Engineer: The target is an MPT63-like domain-containing protein from Mycobacteriaceae: MFSQIAKKTAVTATGLVAAGMLAAAPAMADPTVVGFGETEEIQSPGGAIDYTVKNLQPSGHNDGIWYSDVTAKAVSGTPTPNIADFNARAVNSSTFAVMKGNEVDGLPNGPIAQGSQSSGRLYFDVKSGTAPDSVVYRDAGGHDKVVWKR

The starting antibody Fv, numbered sequentially along each chain, is: VH: QVQLVQSGAEVKKPGSSVKVSCKASGGSLSDFAVGWVRQAPGQGLEWVGSVIASYGMINYARKFQGRVTITADKSSNIAYMELTSLRFEDTAVYYCARHEYELDEDGFVEVVGGLDVWGQGTTVTVSS VL: QSALTQPPSASGSPGQSVTISCTGTYNSFGGEQIVSWYQQHAGKVPKLMIFEDSKRPSGVPDRFSGSKSGNTASLTVSGLQAEDEADYYCSSALYFNPIFVFGGGTKLTVL

In silico complex, binder last:
Amino acid sequence: MFSQIAKKTAVTATGLVAAGMLAAAPAMADPTVVGFGETEEIQSPGGAIDYTVKNLQPSGHNDGIWYSDVTAKAVSGTPTPNIADFNARAVNSSTFAVMKGNEVDGLPNGPIAQGSQSSGRLYFDVKSGTAPDSVVYRDAGGHDKVVWKR
Amino acid sequence: QVQLVQSGAEVKKPGSSVKVSCKASGGSLSDFAVGWVRQAPGQGLEWVGSVIASYGMINYARKFQGRVTITADKSSNIAYMELTSLRFEDTAVYYCARHEYELDEDGFVEVVGGLDVWGQGTTVTVSS
Amino acid sequence: QSALTQPPSASGSPGQSVTISCTGTYNSFGGEQIVSWYQQHAGKVPKLMIFEDSKRPSGVPDRFSGSKSGNTASLTVSGLQAEDEADYYCSSALYFNPIFVFGGGTKLTVL
């Protein structure tokens, strides 16, 4: 039985200061861990997006492809989702990037008007690797921000 | 019962744009999705894109991405499809059609049914 | 080019059954996609005959039936009648996302 891991507190990042006077870099916060089907707000260039991720499962075609369903709602501004910020992850730390290729039913990569939403699939090429059990969102620095898991 | 009535036929030159309207009556665009389907002479049906006005959800077929804009005006109950940079190959009858949807517990849209109500079609002819 | 493959034609005599196939790609029937079938008489708008793989709208005779197995959907028209002569299109929609793909169509001739 998978249970939601206790939510960890995020720490607000303080920017680095160049030349002359250096501020200490903020400590990297642990990611927020939630169950599939739960919504997490993520600050993106252009605005905040509420992401809901679920249904991480194999394609059913015995081809080593997995997918997950994503809905993105623009809370503020006109943000654009970037599917490259997501990956699937297995318990053994194997990481599977979202497949590029403009899948017909993929999450659209255009801007979302405030209050509107967009939906689609993220596809992962797992091949014969360890079955993933989570979908992870990483920030621009490559740090895990949100983990959706069973 | 829901009816969809489309704007009249258009003759356009290559490189121009066309905007087709689809007015709903007997139901509100707040309650269903509008899909756009075209059919070139002697050819099959081709999906262009769809809109769910209540959630601002818009999807385009890949081949039209960048040339098509689909919108809906809930206050007038009219959906629109605009196709730009017209080519001779865009000569077709353009249909709007309704399909139903539901929300699941997680706020995902579920498609229910098919394209069950169709507009009469709008013939767009692209010629020099 | 359609991502759903249908035979370009099919035929039968009155009273017989005809089955029209619709074979999809990975993105057409994988991951909870639903299938619909449309009938189009010459010069007319399409009419929904089957939705959600096998359901009939009100007013569609039960001699029209649909099924789906693996990557193939089928429309069967039993008790074939002259008015069944039309073009038939399959369509696939992602269950949770209103994205549609159509097959190339099948011209059904009643002999």

Analyst: Every structure and outcome here is a computer prediction, with nothing measured in a lab.

Engineer: The first step puts methionine in place of heavy-chain Tyr55, plus phenylalanine in place of light-chain Tyr26, methionine in place of Gly30 and asparagine in place of Phe96. On the target, Tyr55 contacts Gln117, Tyr26 meets His61, Gly30 grazes the surface, and Phe96 covers Asp69 and Ser119 through Arg121. Does this reduce affinity?

Analyst: No, predicted affinity seems steady, so the parent sequence stays. Met55 keeps a backbone hydrogen bond with target Gln117, Phe26 meets target Asp105, Met30 makes no stable contact, and Asn96 hydrogen-bonds to target Asp69. Gains and losses may cancel.

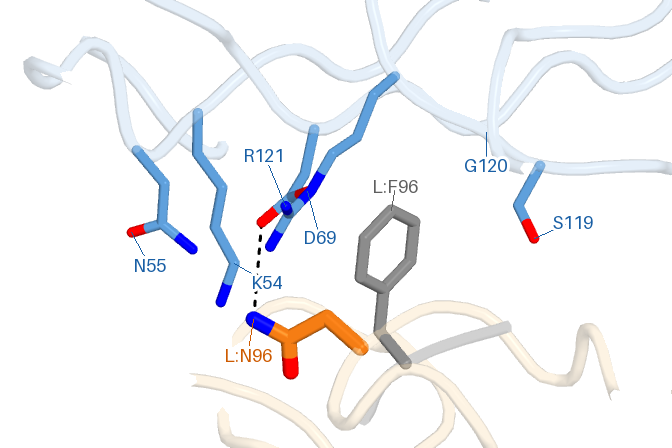
Asparagine (orange) in place of light-chain Phe96 (gray), near target Asp69, Ser119 and Arg121 (blue). Dashes in these pictures mark polar contacts in a single prediction; the text follows the consensus of the predictions, so the two can differ.

Engineer: Should I expect tryptophan in place of light-chain Phe96, on that same patch, to boost binding?

Analyst: No, expect a large decline, with no reliable binding pose predicted. Since the smaller asparagine is tolerated alongside other mutations, the double ring may simply be too bulky.

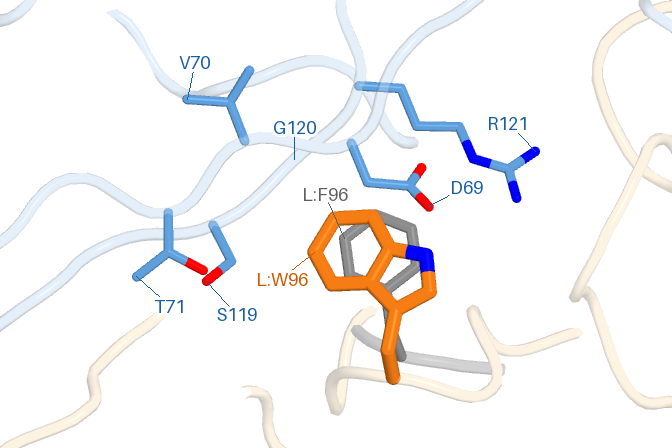
Tryptophan in place of light-chain Phe96, near target Asp69, Ser119 and Arg121.

Engineer: Take valine in place of heavy-chain Ile58 and alanine in place of heavy-chain Val112, neither in stable contact with the target. Is affinity lost or gained?

Analyst: It is predicted to be lost. Val58 only grazes target Gln117, and Ala112 stays clear. Light-chain Glu32 pairs with target Arg121 but nears the like-charged Asp69, which may hurt. Neither mutation can be singled out.

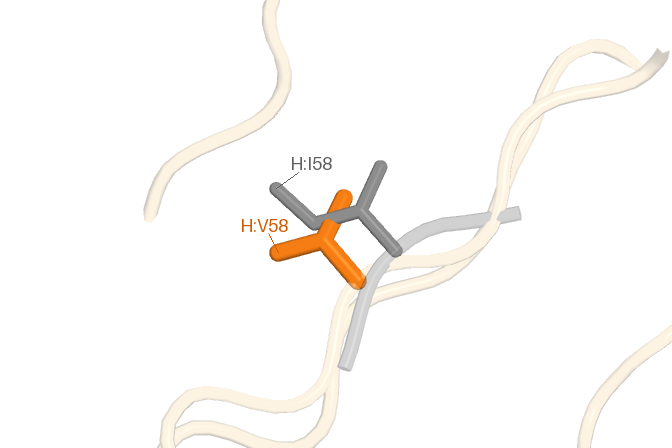
Valine in place of heavy-chain Ile58, with no target residue close enough to show.

Engineer: Next come threonine in place of heavy-chain Tyr55, phenylalanine in place of Met57 and serine in place of Val111, with tyrosine in place of light-chain Ile99. Tyr55 and Met57 touch target Gln117, Ile99 touches target Asp105, and Val111 has no stable contact. Does this reduce affinity?

Analyst: No, predicted affinity increases, and this becomes the parent sequence. Phe57 spreads over target Thr71 and Gln117 through Ser119, while Tyr99 rests on target Val104. Thr55 keeps a bond to Gln117, heavy-chain Gly56 and Ile58 gain backbone bonds to it, and Ser111 stays clear. A flat ring and backbone pairing plausibly suit this exposed strand, but the mutations share the credit.

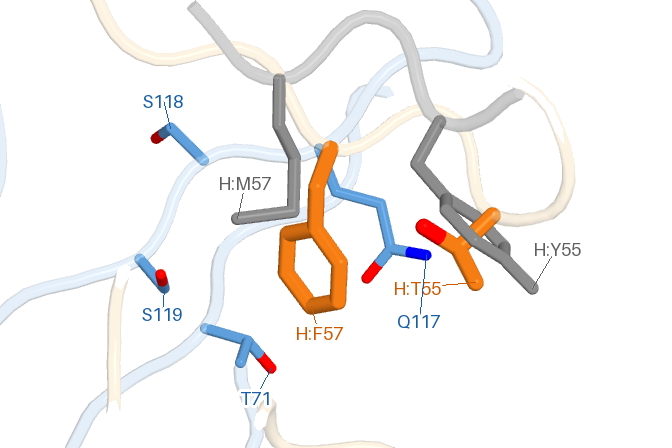
Phenylalanine in place of heavy-chain Met57 and threonine in place of Tyr55, near target Thr71 and Gln117 through Ser119.

Engineer: Heavy-chain Ile58 now pairs its backbone with target Gln117. Should I expect valine in place of Ile58, alone, to boost binding?

Analyst: No, expect no change, so the parent sequence stays. The backbone bond survives, and both branched side chains probably suit it.

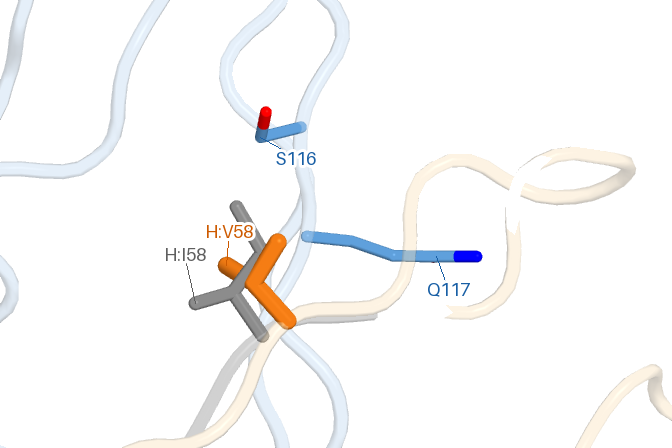
Valine in place of heavy-chain Ile58, near target Ser116 and Gln117.

Engineer: Light-chain Leu94 rests on target Asp105, and light-chain Asn97 bonds to the backbone of target Ser119. With glycine in place of Leu94 and tyrosine in place of Asn97, is affinity lost or gained?

Analyst: Predicted affinity drops sharply, leaving no dependable pose. Glycine removes packing and may loosen the loop, while tyrosine may not fit where a small amide does. Either could be responsible.

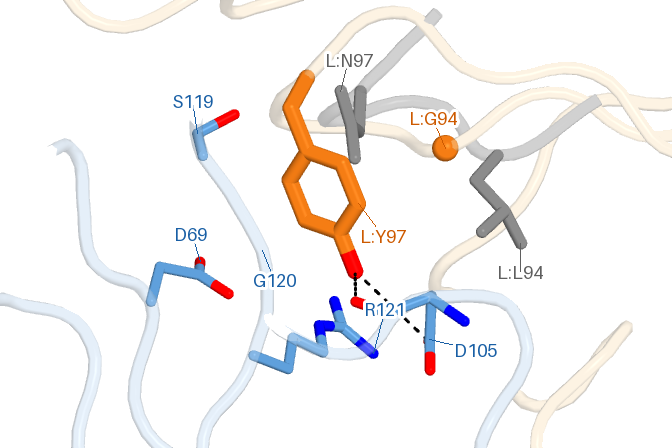
Tyrosine in place of light-chain Asn97 and glycine in place of Leu94, near target Asp105 and Ser119.

Engineer: Consider serine in place of heavy-chain Ile52 and isoleucine in place of Phe57, with proline in place of light-chain Phe29 and arginine in place of Gly30. Ile52 has no stable contact, Phe57 covers the target's Gln117 strand, Phe29 meets target Glu103 and Tyr123, and Gly30 brushes target His61. Does this reduce affinity?

Analyst: Yes, predicted affinity falls steeply, and the pose becomes uncertain. Removing aromatic packing from both chains could explain it, as could proline reshaping its loop.

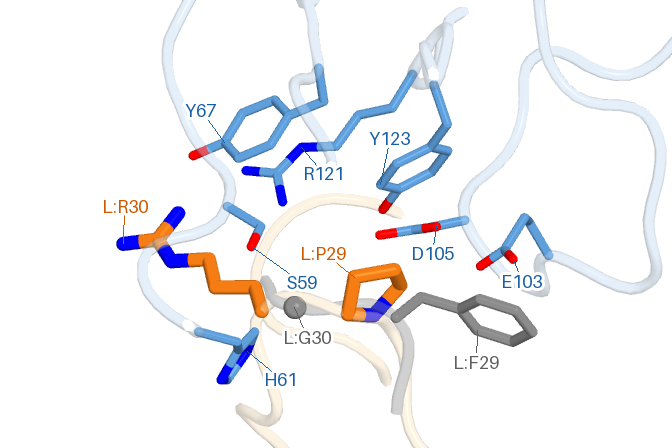
Proline in place of light-chain Phe29 and arginine in place of Gly30, near target His61, Glu103 and Tyr123.

Engineer: Heavy-chain Phe108 lies across target Thr52, Lys54, Asp69, Val70 and Thr71. Should I expect histidine in place of Phe108 to boost binding?

Analyst: No, expect a large decline, with no convincing complex predicted. This lone mutation suggests that a smaller, polar ring cannot match phenylalanine's broad, nonpolar face against these strands.

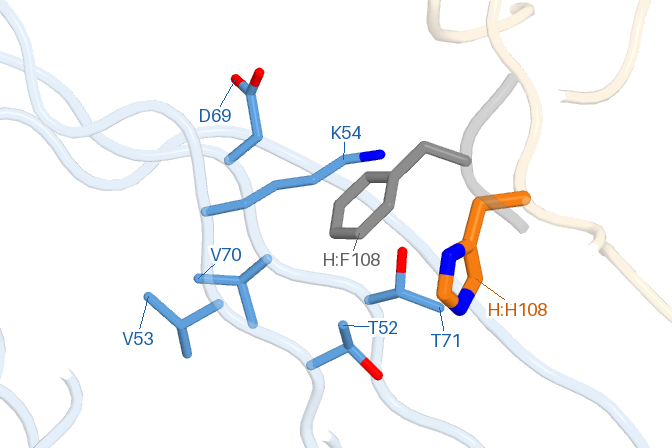
Histidine in place of heavy-chain Phe108, near target Thr52, Lys54 and Asp69 through Thr71.

Engineer: Does methionine in place of light-chain Leu94, which touches target Asp105, lose or gain affinity?

Analyst: Neither is predicted, so leucine stays. Methionine still touches Asp105, suggesting that a similarly sized nonpolar side chain serves equally well.

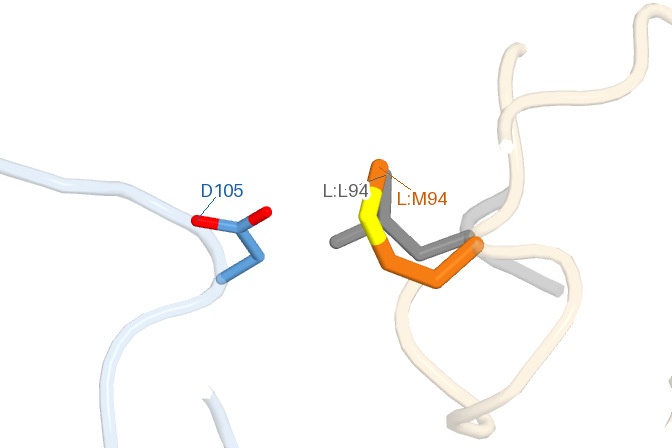
Methionine in place of light-chain Leu94, beside target Asp105.

Engineer: Take isoleucine in place of heavy-chain Phe108, on the target's Thr52 and Thr71 strands, and arginine in place of light-chain Tyr99, on target Val104. Does this reduce affinity?

Analyst: Yes, heavily in the prediction, which finds no trustworthy pose. Isoleucine lacks a flat face, and a charge probably suits valine poorly, but their effects cannot be separated.

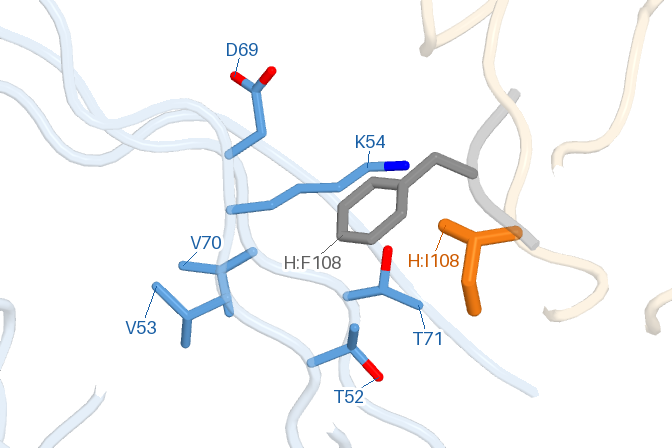
Isoleucine in place of heavy-chain Phe108, near target Thr52, Lys54 and Thr71.

Engineer: Light-chain Tyr95 lies against target Arg121 and hydrogen-bonds to it. Should I expect asparagine in place of Tyr95 to boost binding?

Analyst: No, expect no change, and tyrosine stays. Asparagine makes no stable target contact, so that bond appears dispensable.

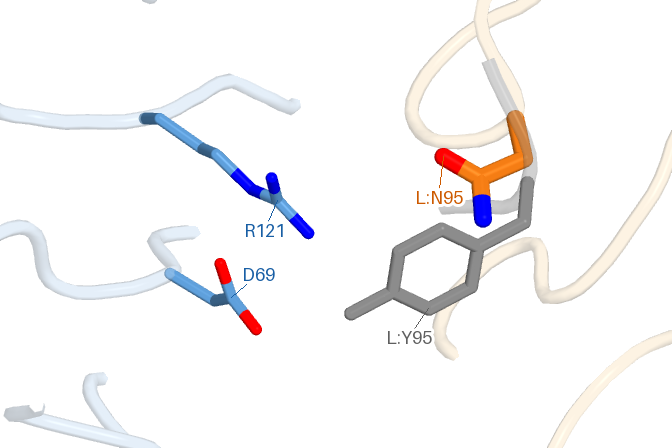
Asparagine in place of light-chain Tyr95, near target Asp69 and Arg121.

Engineer: Heavy-chain Asp106 forms a salt bridge with target Lys54, which heavy-chain Phe108 also covers. With tyrosine in place of Asp106 and leucine in place of Phe108, is affinity lost or gained?

Analyst: A large loss is predicted, without a reliable pose. The charge pair and the ring go together, likely weakening the grip around Lys54.

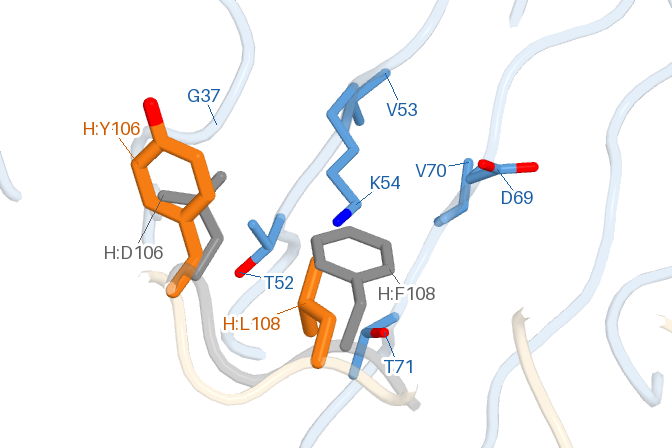
Leucine in place of heavy-chain Phe108 and tyrosine in place of Asp106, near target Gly37, Lys54 and Thr71.

Engineer: Now take leucine in place of heavy-chain Phe57, serine in place of Asp106 and leucine in place of Phe108, with aspartate in place of light-chain Gly31. The heavy-chain residues meet the target's Gln117 strand and Lys54 patch, while Gly31 skims target Arg121. Does this reduce affinity?

Analyst: Yes, predicted affinity falls sharply, and no clear pose emerges. The cause isn't isolated, but the result fits the other losses on replacing Phe108.

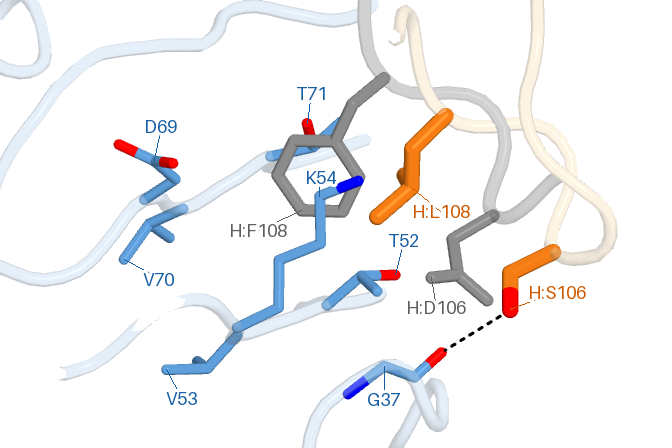
Leucine in place of heavy-chain Phe108 and serine in place of Asp106, near target Gly37, Lys54 and Thr71.

Engineer: Heavy-chain Ile58 bonds to target Gln117, and heavy-chain Asp104 forms a salt bridge with target Lys54. Should I expect glutamine in place of Ile58 and glutamate in place of Asp104 to boost binding?

Analyst: No, expect a large decline. Gln58 keeps its backbone bond, but Glu104 loses the salt bridge, and heavy-chain Thr55 releases Gln117. Side-chain length may matter as well as charge at 104, though glutamine could contribute too.

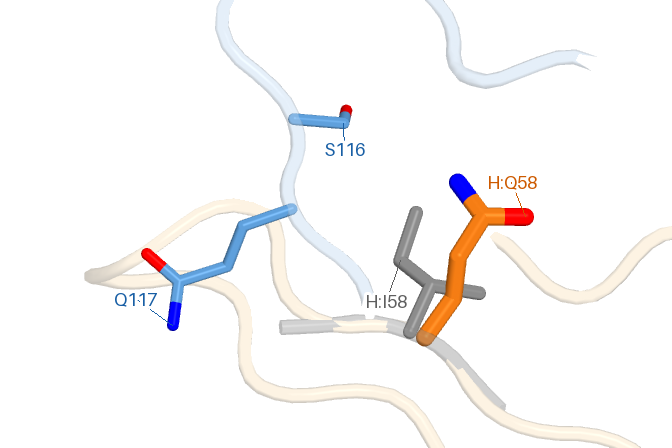
Glutamine in place of heavy-chain Ile58, near target Ser116 and Gln117.

Engineer: Does asparagine in place of light-chain Tyr99, which rests on target Val104, lose or gain affinity?

Analyst: It loses a great deal in the prediction, and the pose is unresolved. Val104 probably needs a sizable nonpolar surface, which isoleucine or tyrosine could offer better than a small amide.

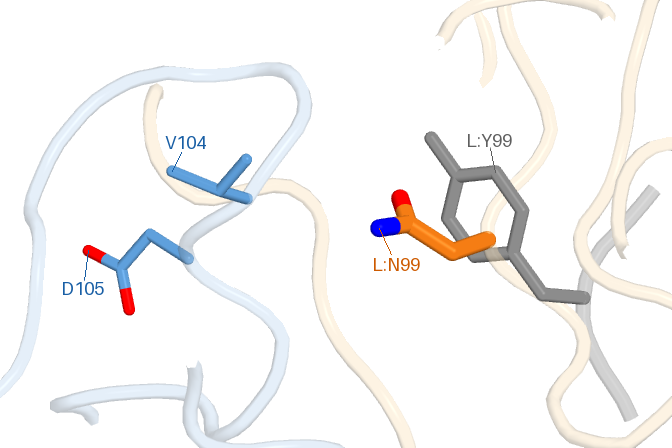
Asparagine in place of light-chain Tyr99, near target Val104 and Asp105.

Engineer: Heavy-chain Glu110 has no stable target contact. Does valine in place of Glu110 reduce affinity?

Analyst: No, predicted affinity rises, making this the parent sequence. Valine makes no stable contact either, and light-chain Tyr95 loses its bond to target Arg121, so the contacts don't explain the gain. An effect on loop shape or charge is possible.

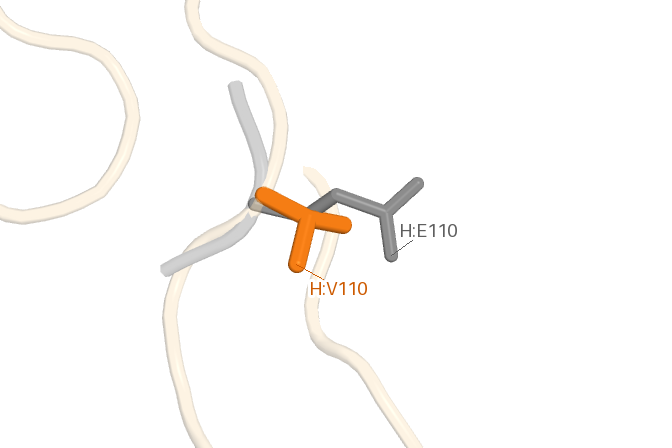
Valine in place of heavy-chain Glu110, with no target residue close enough to show.

Engineer: Should I expect a boost from valine in place of heavy-chain Ile58, paired with target Gln117, and leucine in place of light-chain Pro98, which has no stable contact?

Analyst: Yes, a boost is predicted, and both mutations are kept. Val58 retains its backbone bond, and Leu98 stays off the target. Light-chain Asn97 moves its backbone-directed bond from target Ser119 to Val104, which light-chain Leu94 now also touches. Valine alone is neutral in an earlier parent sequence, so removing proline may let the loop settle, though that mutation is never tested alone.

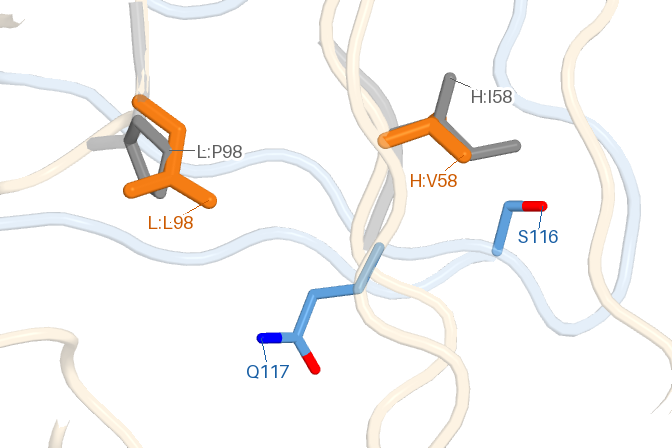
Valine in place of heavy-chain Ile58 and leucine in place of light-chain Pro98, with target Ser116 and Gln117.

Engineer: Which design is best overall?

Analyst: That one, with a confidently modelled interface and predicted binding far better than the start: VH: QVQLVQSGAEVKKPGSSVKVSCKASGGSLSDFAVGWVRQAPGQGLEWVGSVIASTGFVNYARKFQGRVTITADKSSNIAYMELTSLRFEDTAVYYCARHEYELDEDGFVVSVGGLDVWGQGTTVTVSS VL: QSALTQPPSASGSPGQSVTISCTGTYNSFGGEQIVSWYQQHAGKVPKLMIFEDSKRPSGVPDRFSGSKSGNTASLTVSGLQAEDEADYYCSSALYFNLYFVFGGGTKLTVL

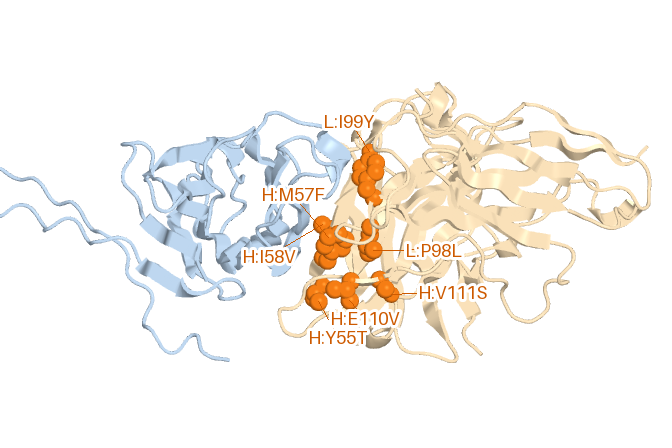
The final complex, with the target pale blue, the binder pale orange and side chains that differ from the start as orange spheres.

Engineer: What does this target want from a binder?

Analyst: On the heavy chain, the predictions favor Phe108 across the target's Thr52 and Thr71 strands, with Asp104 and Asp106 pairing with target Lys54. They favor Phe57 over target Ser118 and Ser119, flanked by backbone bonds to Gln117 from Gly56 and a valine or isoleucine at 58. Valine also beats glutamate at 110, for unclear reasons.

On the light chain, they favor Tyr99 and a leucine or methionine at 94 against the target's Val104 and Asp105 helix. Asn97 supplies a hydrogen bond, with Leu98 beside it, and Phe96 and Glu32 meet target Arg121.

They argue most directly against histidine at heavy-chain 108, tryptophan at light-chain 96 and asparagine at light-chain 99. Every variant that replaces either of those heavy-chain aspartates or Phe57 also fares badly, though always alongside other mutations.